# Minibinder on an alpha/beta hydrolase from Bacillota: interface notes

The target is an alpha/beta fold hydrolase from Bacillota, and the sequence here may be one domain of it. Alpha/beta hydrolases are a large enzyme family built around a central sheet flanked by helices. The binder is a minibinder of 76 residues.

Target sequence: MGVSQGGMIAQHLAIDYPDMVEKLVLAVSILKPNDVFYNTISRWVELAKTTDYKNLIIDTCESTYTTKRLKLYRLIYPILSKVGKPKDFDRFLIQTKSCVTHNTYNELQEIKCPTLIAGGENDKIVGKEASEEMAKKISGSKLIIYKEFGHGAYEESKSFNQQVIGFLK

Starting binder: MSSEERMLEALRRIAERFGIPPEDVRPVDPSELEELSRLLSPDGPPFSFAFRIDGFVLLFRFDPERGRPTIVPFRR

Predicted starting complex, target first:
């Protein structure tokens, strides 16, 4: 949630303070809720309402990472039944509500600075369509979709940092 | 007010809309900023300042002639 939320904050900075932004990088972010995002958030909210913290953690991991990364994480799922309420659970709910109200659809085209947009092809949280939609709204932006990666593409892809470095030159 | 202070104030206002307390938006210390500059801008200008917000960092680099930072969300 944090990196896509950071992109939402960066969108508002670039819109509200355009003279203070020379270049912009948006990784696994979204300009407004779509069906993928609503479906994922709805599942997490329902798990939270029923206090099913084990499955909330599992769903978050399964929605974020590639199968390769998940092979290791799945080994620990059985012991999660001993885990109580997550330490930051109340903040998670507040941030989730704020993210579902995020909408820059009518303002995003105001961003005129060079922009790199990066998304995961298999992103189950915002969907690759979120990155594609932002690229349509921001004139002259560069779009990179990481094949085989999901919402964690900025973390799992070996090429992400190098592509950001090349863009910032 | 400095550009860093103005940006911190703007970020805290925006972050509150996302349920992030203002005290959780914090400047990144100079040694970490230097490390991030070597990582993400090894052959270019270093970042001028950055702010940590929950699990990510927003990095800012001035154009000295314009005073306009580049914004790069980065997770650590």
């Amino acid at each position: 949630m944090g990196v896509s939320q950071g992109g939402m904050i960066a969108q508002h900075l670039a819109i509200d303070y355009p003279d203070m932004v020379e270049k912009l990088v948006l990784a696994v972010s979204i300009l407004k809720p779509n069906d993928v995002f609503y479906n994922t958030i709805s599942r997490w909210v329902e798990l939270a309402k029923t206090t099913d913290y084990k499955n909330l953690i599992i769903d978050t991991c399964e929605s974020t990472y590639t199968t390769k990364r998940l092979k290791l994480y799945r080994l620990i799922y059985p012991i999660l039944s001993k885990v109580g309420k997550p330490k930051d659970f109340d903040r998670f709910l507040i941030q989730t509500k704020s993210c579902v109200t995020h909408n820059t659809y009518n303002e995003l085209q105001e961003i005129k600075c060079p922009t790199l947009i990066a998304g995961g092809e298999n992103d189950k949280i915002v969907g690759k369509e979120a990155s594609e939609e932002m690229a349509k709204k921001i004139s002259g932006s560069k779009l990179i979709i990481y094949k085989e990666f999901g919402h964690g593409a900025y973390e799992e892809s070996k090429s992400f940092n190098q592509q950001v470095i090349g863009f910032l030159k | 007010m400095s550009s860093e202070e103005r940006m911190l104030e703007a970020l805290r206002r925006i972050a509150e809309r996302f349920g992030i307390p203002p005290e959780d938006v914090r400047p990144v210390d100079p040694s970490e900023l230097e490390e991030l500059s070597r990582l993400l801008s090894p052959d270019g200008p270093p970042f001028s300042f950055a702010f940590r917000i929950d699990g990510f960092v927003l990095l800012f680099r001035f154009d000295p002639e314009r005073g306009r930072p580049t914004i790069v969300p980065f997770r650590r």

All structures and binding outcomes here were computed from models, not measured in a laboratory, so each effect is a prediction.

## The site

The binder sat on a mixed surface. The target offered a helical patch (G2 to L13, with D16, D19 and M20 beyond it), an exposed strand (K23 to V25), a region around R91, Q95 and S98, and a C-terminal helix carrying N161, V164, I165 and L168, followed by K169. In the starting model, binder helix 1 lay on the helical patch, and binder strand 3 paired with the target's K23 to V25 strand. Each design below changed two binder residues of the template, meaning the best design so far. A design replaced the template only if it was predicted to bind better.

## Helix 1 and the loop after it

Design 1 made the swaps I14→N, in helix 1, and P21→Q, in the following loop. The double variant showed far poorer predicted binding, and the template stayed as it was. I14 had packed against the target's I9, H12 and L13, while P21 had rested on R91. The model of the new complex was too uncertain to read contacts from. A polar amide is probably a poor replacement for a greasy side chain beside I9 and L13, but the two swaps were not separated.

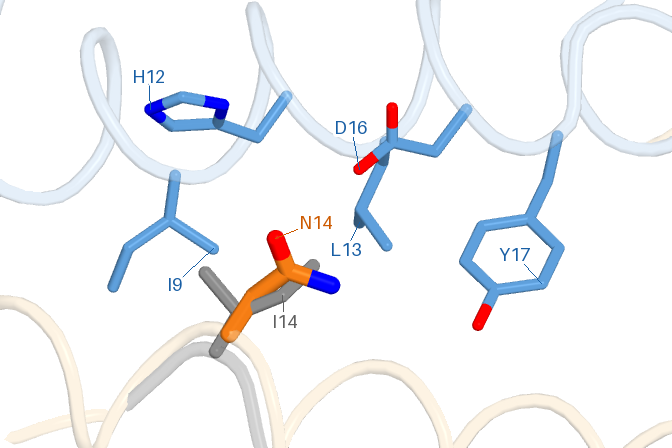
Close-up of I14→N near target residues I9, H12, L13, D16 and Y17, with the old side chain gray, the new one orange and the target's residues blue. Only one of the repeated predictions is pictured each time, with dashes for its possible hydrogen bonds; the text goes by what most predictions agree on, which may be fewer bonds.

## Loop 46 and strand 3

Design 2 paired P46→L, in a loop, with T70→S, in strand 3. If tested, it should come out well ahead of the template, and both swaps were carried forward. P46 had no lasting contact with the target, whereas L46 came lightly against I165, L168 and K169. S70 kept T70's packing on K23, and its side chain added an H-bond to the K23 backbone. Nearby, L40 moved onto N161. The new greasy surface at 46 may have helped, though the gain belongs to the pair.

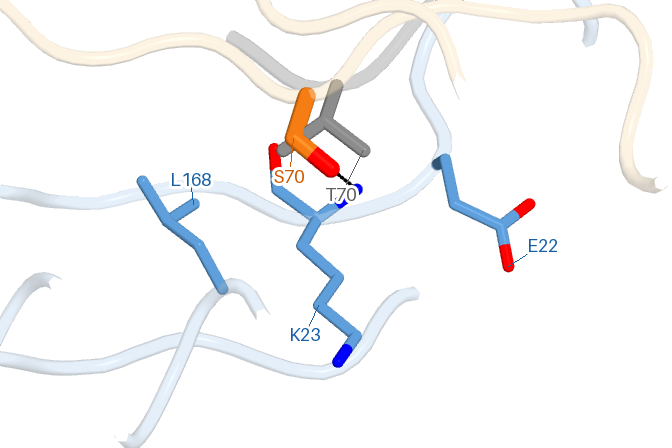
Close-up of T70→S near target residues E22, K23 and L168.

Design 3 tried R13→Y, in helix 1, and S70→W, in strand 3. This variant was predicted to bind the target far less tightly than the template, which was kept. R13 had an H-bond to the target's Y17, and Y13 only grazed that residue. W70 spread over E22, K23, L168 and K169 and formed an H-bond to E22, but the link from S70 to the K23 backbone was gone. More contact did not mean better predicted binding here; tryptophan's bulk may simply have suited the spot badly.

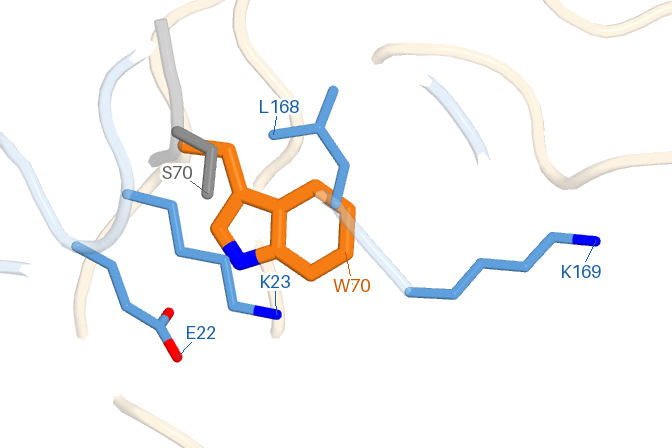
Close-up of S70→W near target residues E22, K23, L168 and K169.

Design 4 combined L46→Q, in the loop, with P73→M, in strand 3. The target was expected to associate with it far less readily than with the template, so neither swap was kept. Q46 lost L46's light contact with I165, L168 and K169. M73 held on to G6 and added G7, but gave up V25. The backbone H-bond from L39 to N161 also disappeared. Replacing a greasy side chain with a polar one at 46 is a likely part of the cost, with the share due to M73 unknown.

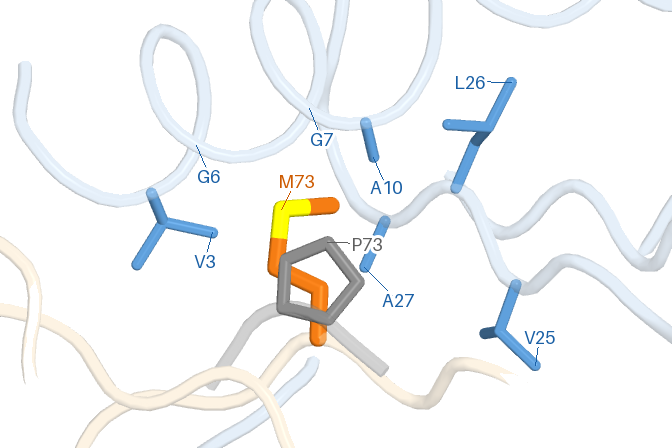
Close-up of P73→M near target residues V3, G6, G7, A10, V25, L26 and A27.

## Helix 1 and the loops facing it

Design 5 brought together I14→V, in helix 1, and D54→P, in a loop. Predicted affinity increased relative to the template, and both swaps were carried forward. V14 still packed on I9, H12 and L13, losing only I14's contact with Y17. D54 had reached Q95 through a side-chain H-bond; P54 met Q95 through its backbone instead and also packed on R91. F18 gained H102. The added packing at 54 may have contributed, but the pair was never split.

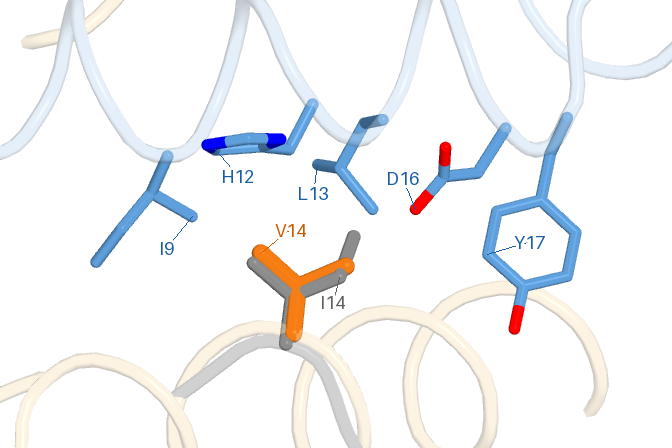
Close-up of I14→V near target residues I9, H12, L13, D16 and Y17.

Design 6 held R17→E, in helix 1, and L46→V, in the loop. The variant showed far poorer predicted binding, and the template did not change. R17 had formed an H-bond to H12 and a salt bridge with D16, while E17 made only slight contact with S98. V46 lost the packing that L46 had on L168 and K169. Reversing the charge at 17 put a negative side chain where the partner, D16, is also negative, which probably hurt.

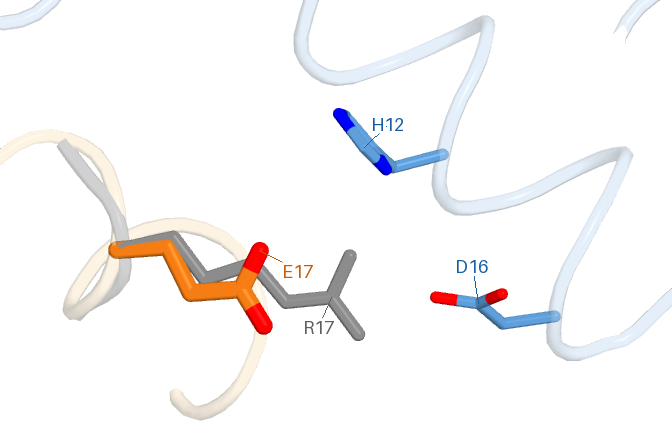
Close-up of R17→E near target residues H12 and D16.

Design 7 changed F18→Y, in helix 1, and F47→K, in a loop. If tested, it should come out well behind the template, which stood. Y18 kept F18's packing on Q5, M8, I9, H12, S98 and H102 and added H-bonds to H12 and H102, though its backbone H-bond shifted from S98 to Q5. K47 lost F47's packing on L168. The contacts at 18 do not account for the drop; putting a charge in place of an aromatic ring beside L168 may account for some of it.

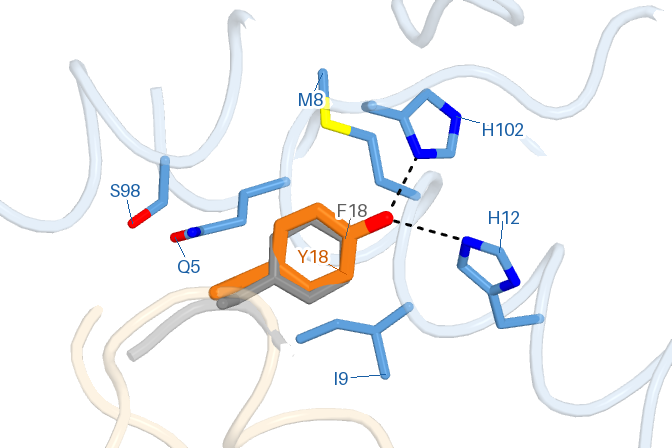
Close-up of F18→Y near target residues Q5, M8, I9, H12, S98 and H102.

## Loop 46 and strand 2

Design 8 used L46→K, in the loop, and L58→V, in strand 2. This variant was predicted to bind the target far less tightly than the template, so both were dropped. L46 had packed on L168 and K169, and K46 had no lasting contact there. L58 had packed on G6, which the shorter V58 did not reach. Backbone H-bonds from F18 to S98 and from L39 to N161 were lost as well. A positive side chain near K169 may be unwelcome, but either swap could have done the damage.

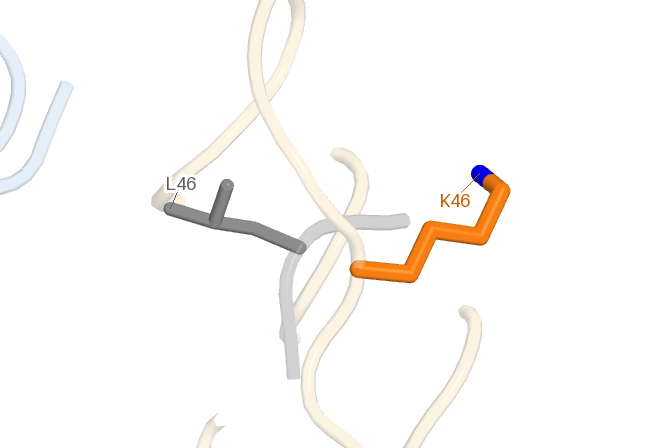
Close-up of L46→K with the old binder laid onto the new pose, where no target residue is close enough to be drawn.

## Helix 1 and the edge of strand 3

Design 9 joined L11→A, in helix 1, with P69→V, in strand 3. The target was expected to associate with it more readily than with the template, and both swaps were carried forward. L11 had only skimmed I9 and L13, so A11, still near L13, gave up little. P69 had shared a backbone H-bond with E22; V69 shared them with both M20 and E22. L40 also gained V164 and I165. Valine's backbone can H-bond more fully than proline's, a plausible source of some of the gain.

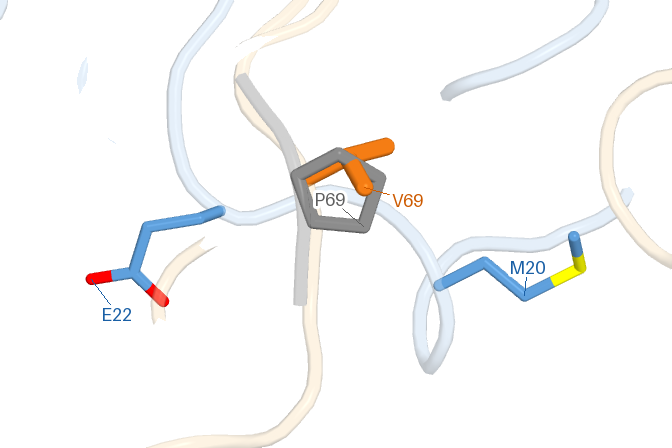
Close-up of P69→V near target residues M20 and E22.

Design 10 set R13→H, in helix 1, beside G55→M, in a loop. Predicted affinity was matched to the template's, and the template was retained. H13 touched Y17 as lightly as R13 had. G55 had only brushed G2, while M55 packed on both G2 and F92. That extra greasy contact brought no predicted benefit, and the contacts do not show why.

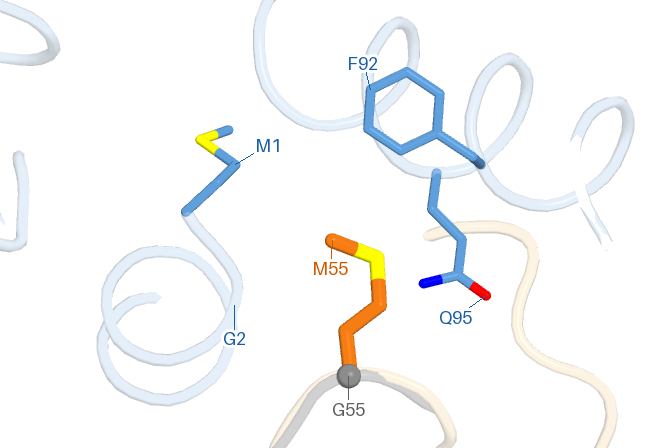
Close-up of G55→M near target residues M1, G2, F92 and Q95.

## Position 14 and strand 3

Design 11 put in V14→I, in helix 1, and P73→R, in strand 3. The variant showed far poorer predicted binding, and the template was unchanged. I14 kept V14's packing on I9 and H12 and regained L13. R73 stayed on G6 and G7, and its side chain added an H-bond to the A27 backbone. Both positions therefore looked at least as well connected as before. Elsewhere, L40 lost V164 and I165, which may be part of the cost, but the contacts at the swaps leave the result unexplained.

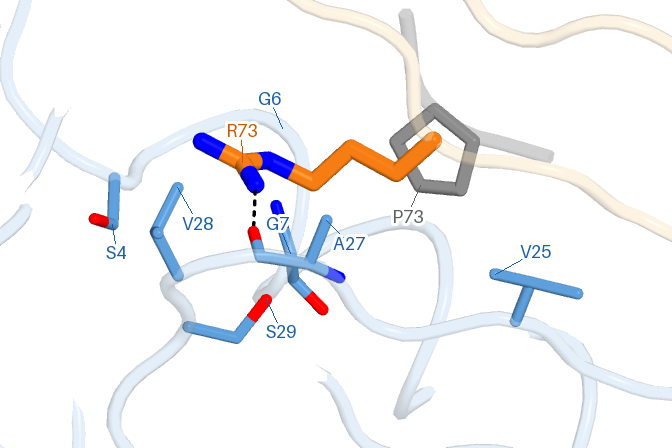
Close-up of P73→R near target residues S4, G6, G7, V25, A27, V28 and S29.

Design 12 altered both ends of strand 3, with R68→D and F74→K. If tested, it should come out well behind the template, which was kept. R68 had packed on D19, M20, V21 and E22 and formed a salt bridge with E22. D68 made only faint contact with D19 and E22. F74 had sat lightly by V3 and N161, and K74 lost even that. The charge reversal at 68 set a negative side chain beside two negative target residues, a likely reason for much of the loss.

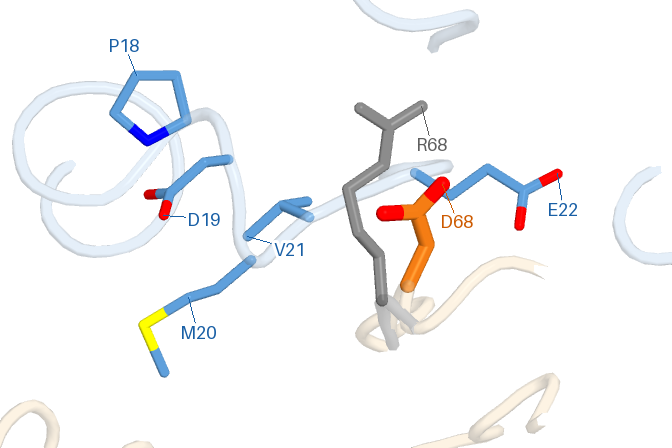
Close-up of R68→D near target residues P18, D19, M20, V21 and E22.

## Strand 2, strand 3 and F18

Design 13 introduced F56→Q, in strand 2, and P73→F, in strand 3. This variant was predicted to bind the target far less tightly than the template, so neither was taken up. F56 had packed on G2, Q5, G6 and I9; Q56 instead made side-chain H-bonds to the backbone of Q5 and G6. F73 kept G6 and G7 and gained backbone pairing with V25. F18 lost Q5, I9 and its backbone H-bond to S98. The H-bonds at 56 probably did not repay the lost aromatic packing.

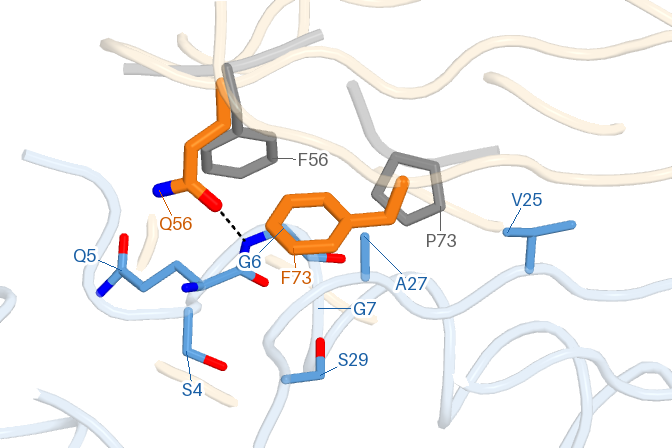
Close-up of F56→Q and P73→F near target residues S4, Q5, G6, G7, V25, A27 and S29.

Design 14 carried F18→V, in helix 1, and R68→Y, in strand 3. The target was expected to associate with it far less readily than with the template, which stayed in place. V18 kept F18's backbone H-bond to S98 but lost all its packing on Q5, M8, I9, H12, S98 and H102. Y68 still packed on E22, without R68's salt bridge or its contacts with D19, M20 and V21. Valine is probably too small to fill the space left by phenylalanine, though the change at 68 may also have cost binding.

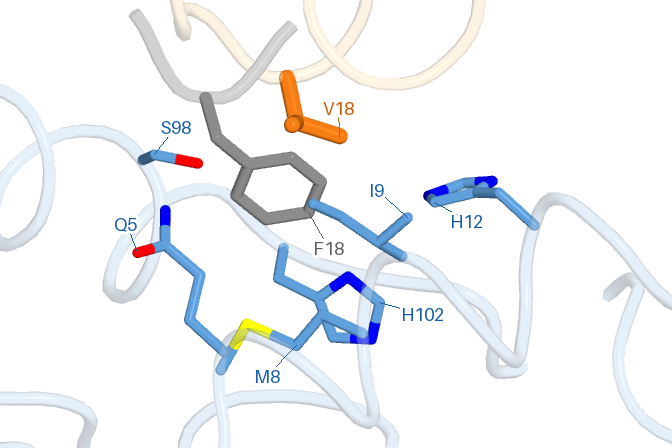
Close-up of F18→V near target residues Q5, M8, I9, H12, S98 and H102.

## Helix 2 and strand 2

Design 15 took up L40→Q, in helix 2, and L58→Y, in strand 2. Predicted affinity decreased sharply relative to the template, and both swaps were set aside. L40 had packed on N161, V164 and I165, while Q40 made only weak contact with N161 and I165. Y58 kept L58's place on G6 and added I9. F18 lost H102, and P54 lost its backbone H-bond to Q95. A polar side chain at 40 likely suited V164 and I165 poorly; the effect of Y58 alone is unclear.

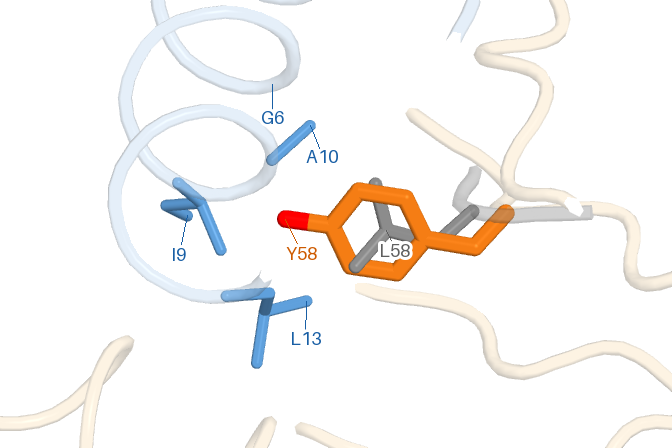
Close-up of L58→Y near target residues G6, I9, A10 and L13.

## The C-terminal helix of the target

Design 16 matched L46→F, in the loop, with V72→F, in strand 3. The variant showed essentially unchanged predicted binding, and the template was kept. F46 packed on I165, L168 and K169 just as L46 had. F72 kept V72's contacts with V25, V164 and L168 and added F160. Against that, L39 lost its backbone H-bond to N161 and L40 lost V164. Trading one greasy side chain for another at both positions may explain why little changed.

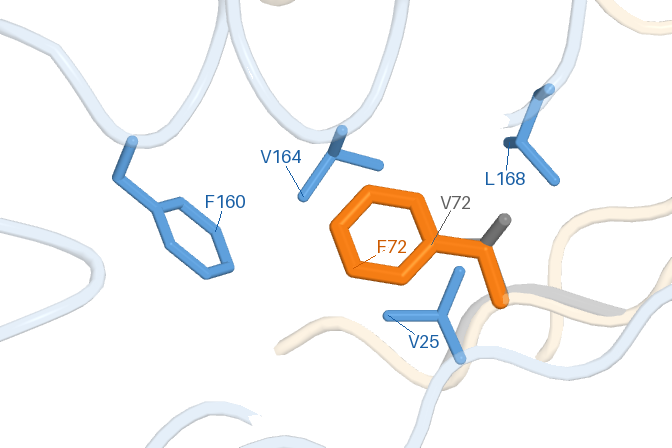
Close-up of V72→F near target residues V25, F160, V164 and L168.

## The best design and what this target wants

The best design was the template from design 9. It differed from the start by L11→A, I14→V, P46→L, D54→P, P69→V and T70→S, and was predicted to bind far better than the starting binder.

Final binder: MSSEERMLEAARRVAERFGIPPEDVRPVDPSELEELSRLLSPDGPLFSFAFRIPGFVLLFRFDPERGRVSIVPFRR

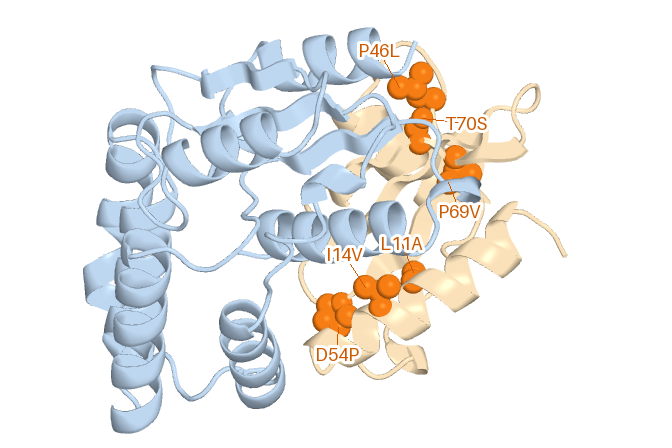
The whole final complex, with the target pale blue, the binder pale orange and the side chains that differ from the start shown as orange spheres.

Every design changed two residues, so these lessons are what the predictions favor, not proof for any single swap. The helical patch around Q5, I9 and H12 favored a large aromatic at 18 and 56. Phenylalanine stayed at both, and even tyrosine at 18 came in a losing pair. Position 14 favored a modest greasy side chain: valine came in with a gain, while asparagine and a return to isoleucine came with losses.

Along the target's acidic stretch, arginine at 17 faced D16 and arginine at 68 faced E22. Acidic replacements at either are best avoided, and tyrosine at 68 fared no better. On strand 3, the predictions favored backbone pairing through 69 and 71, with a small serine at 70 rather than tryptophan. Proline at 73 is worth keeping, since methionine, arginine and phenylalanine all appeared in losing pairs, for reasons the contacts leave open.

Against V164, I165 and L168, the predictions favored greasy side chains at 40, 46, 47 and 72. At 46, leucine and phenylalanine held up, while glutamine, valine and lysine came with losses. Leucine at 58 also looks worth keeping. Above all, extra contacts alone were a poor guide: W70, M55 and R73 each gained some without any predicted improvement.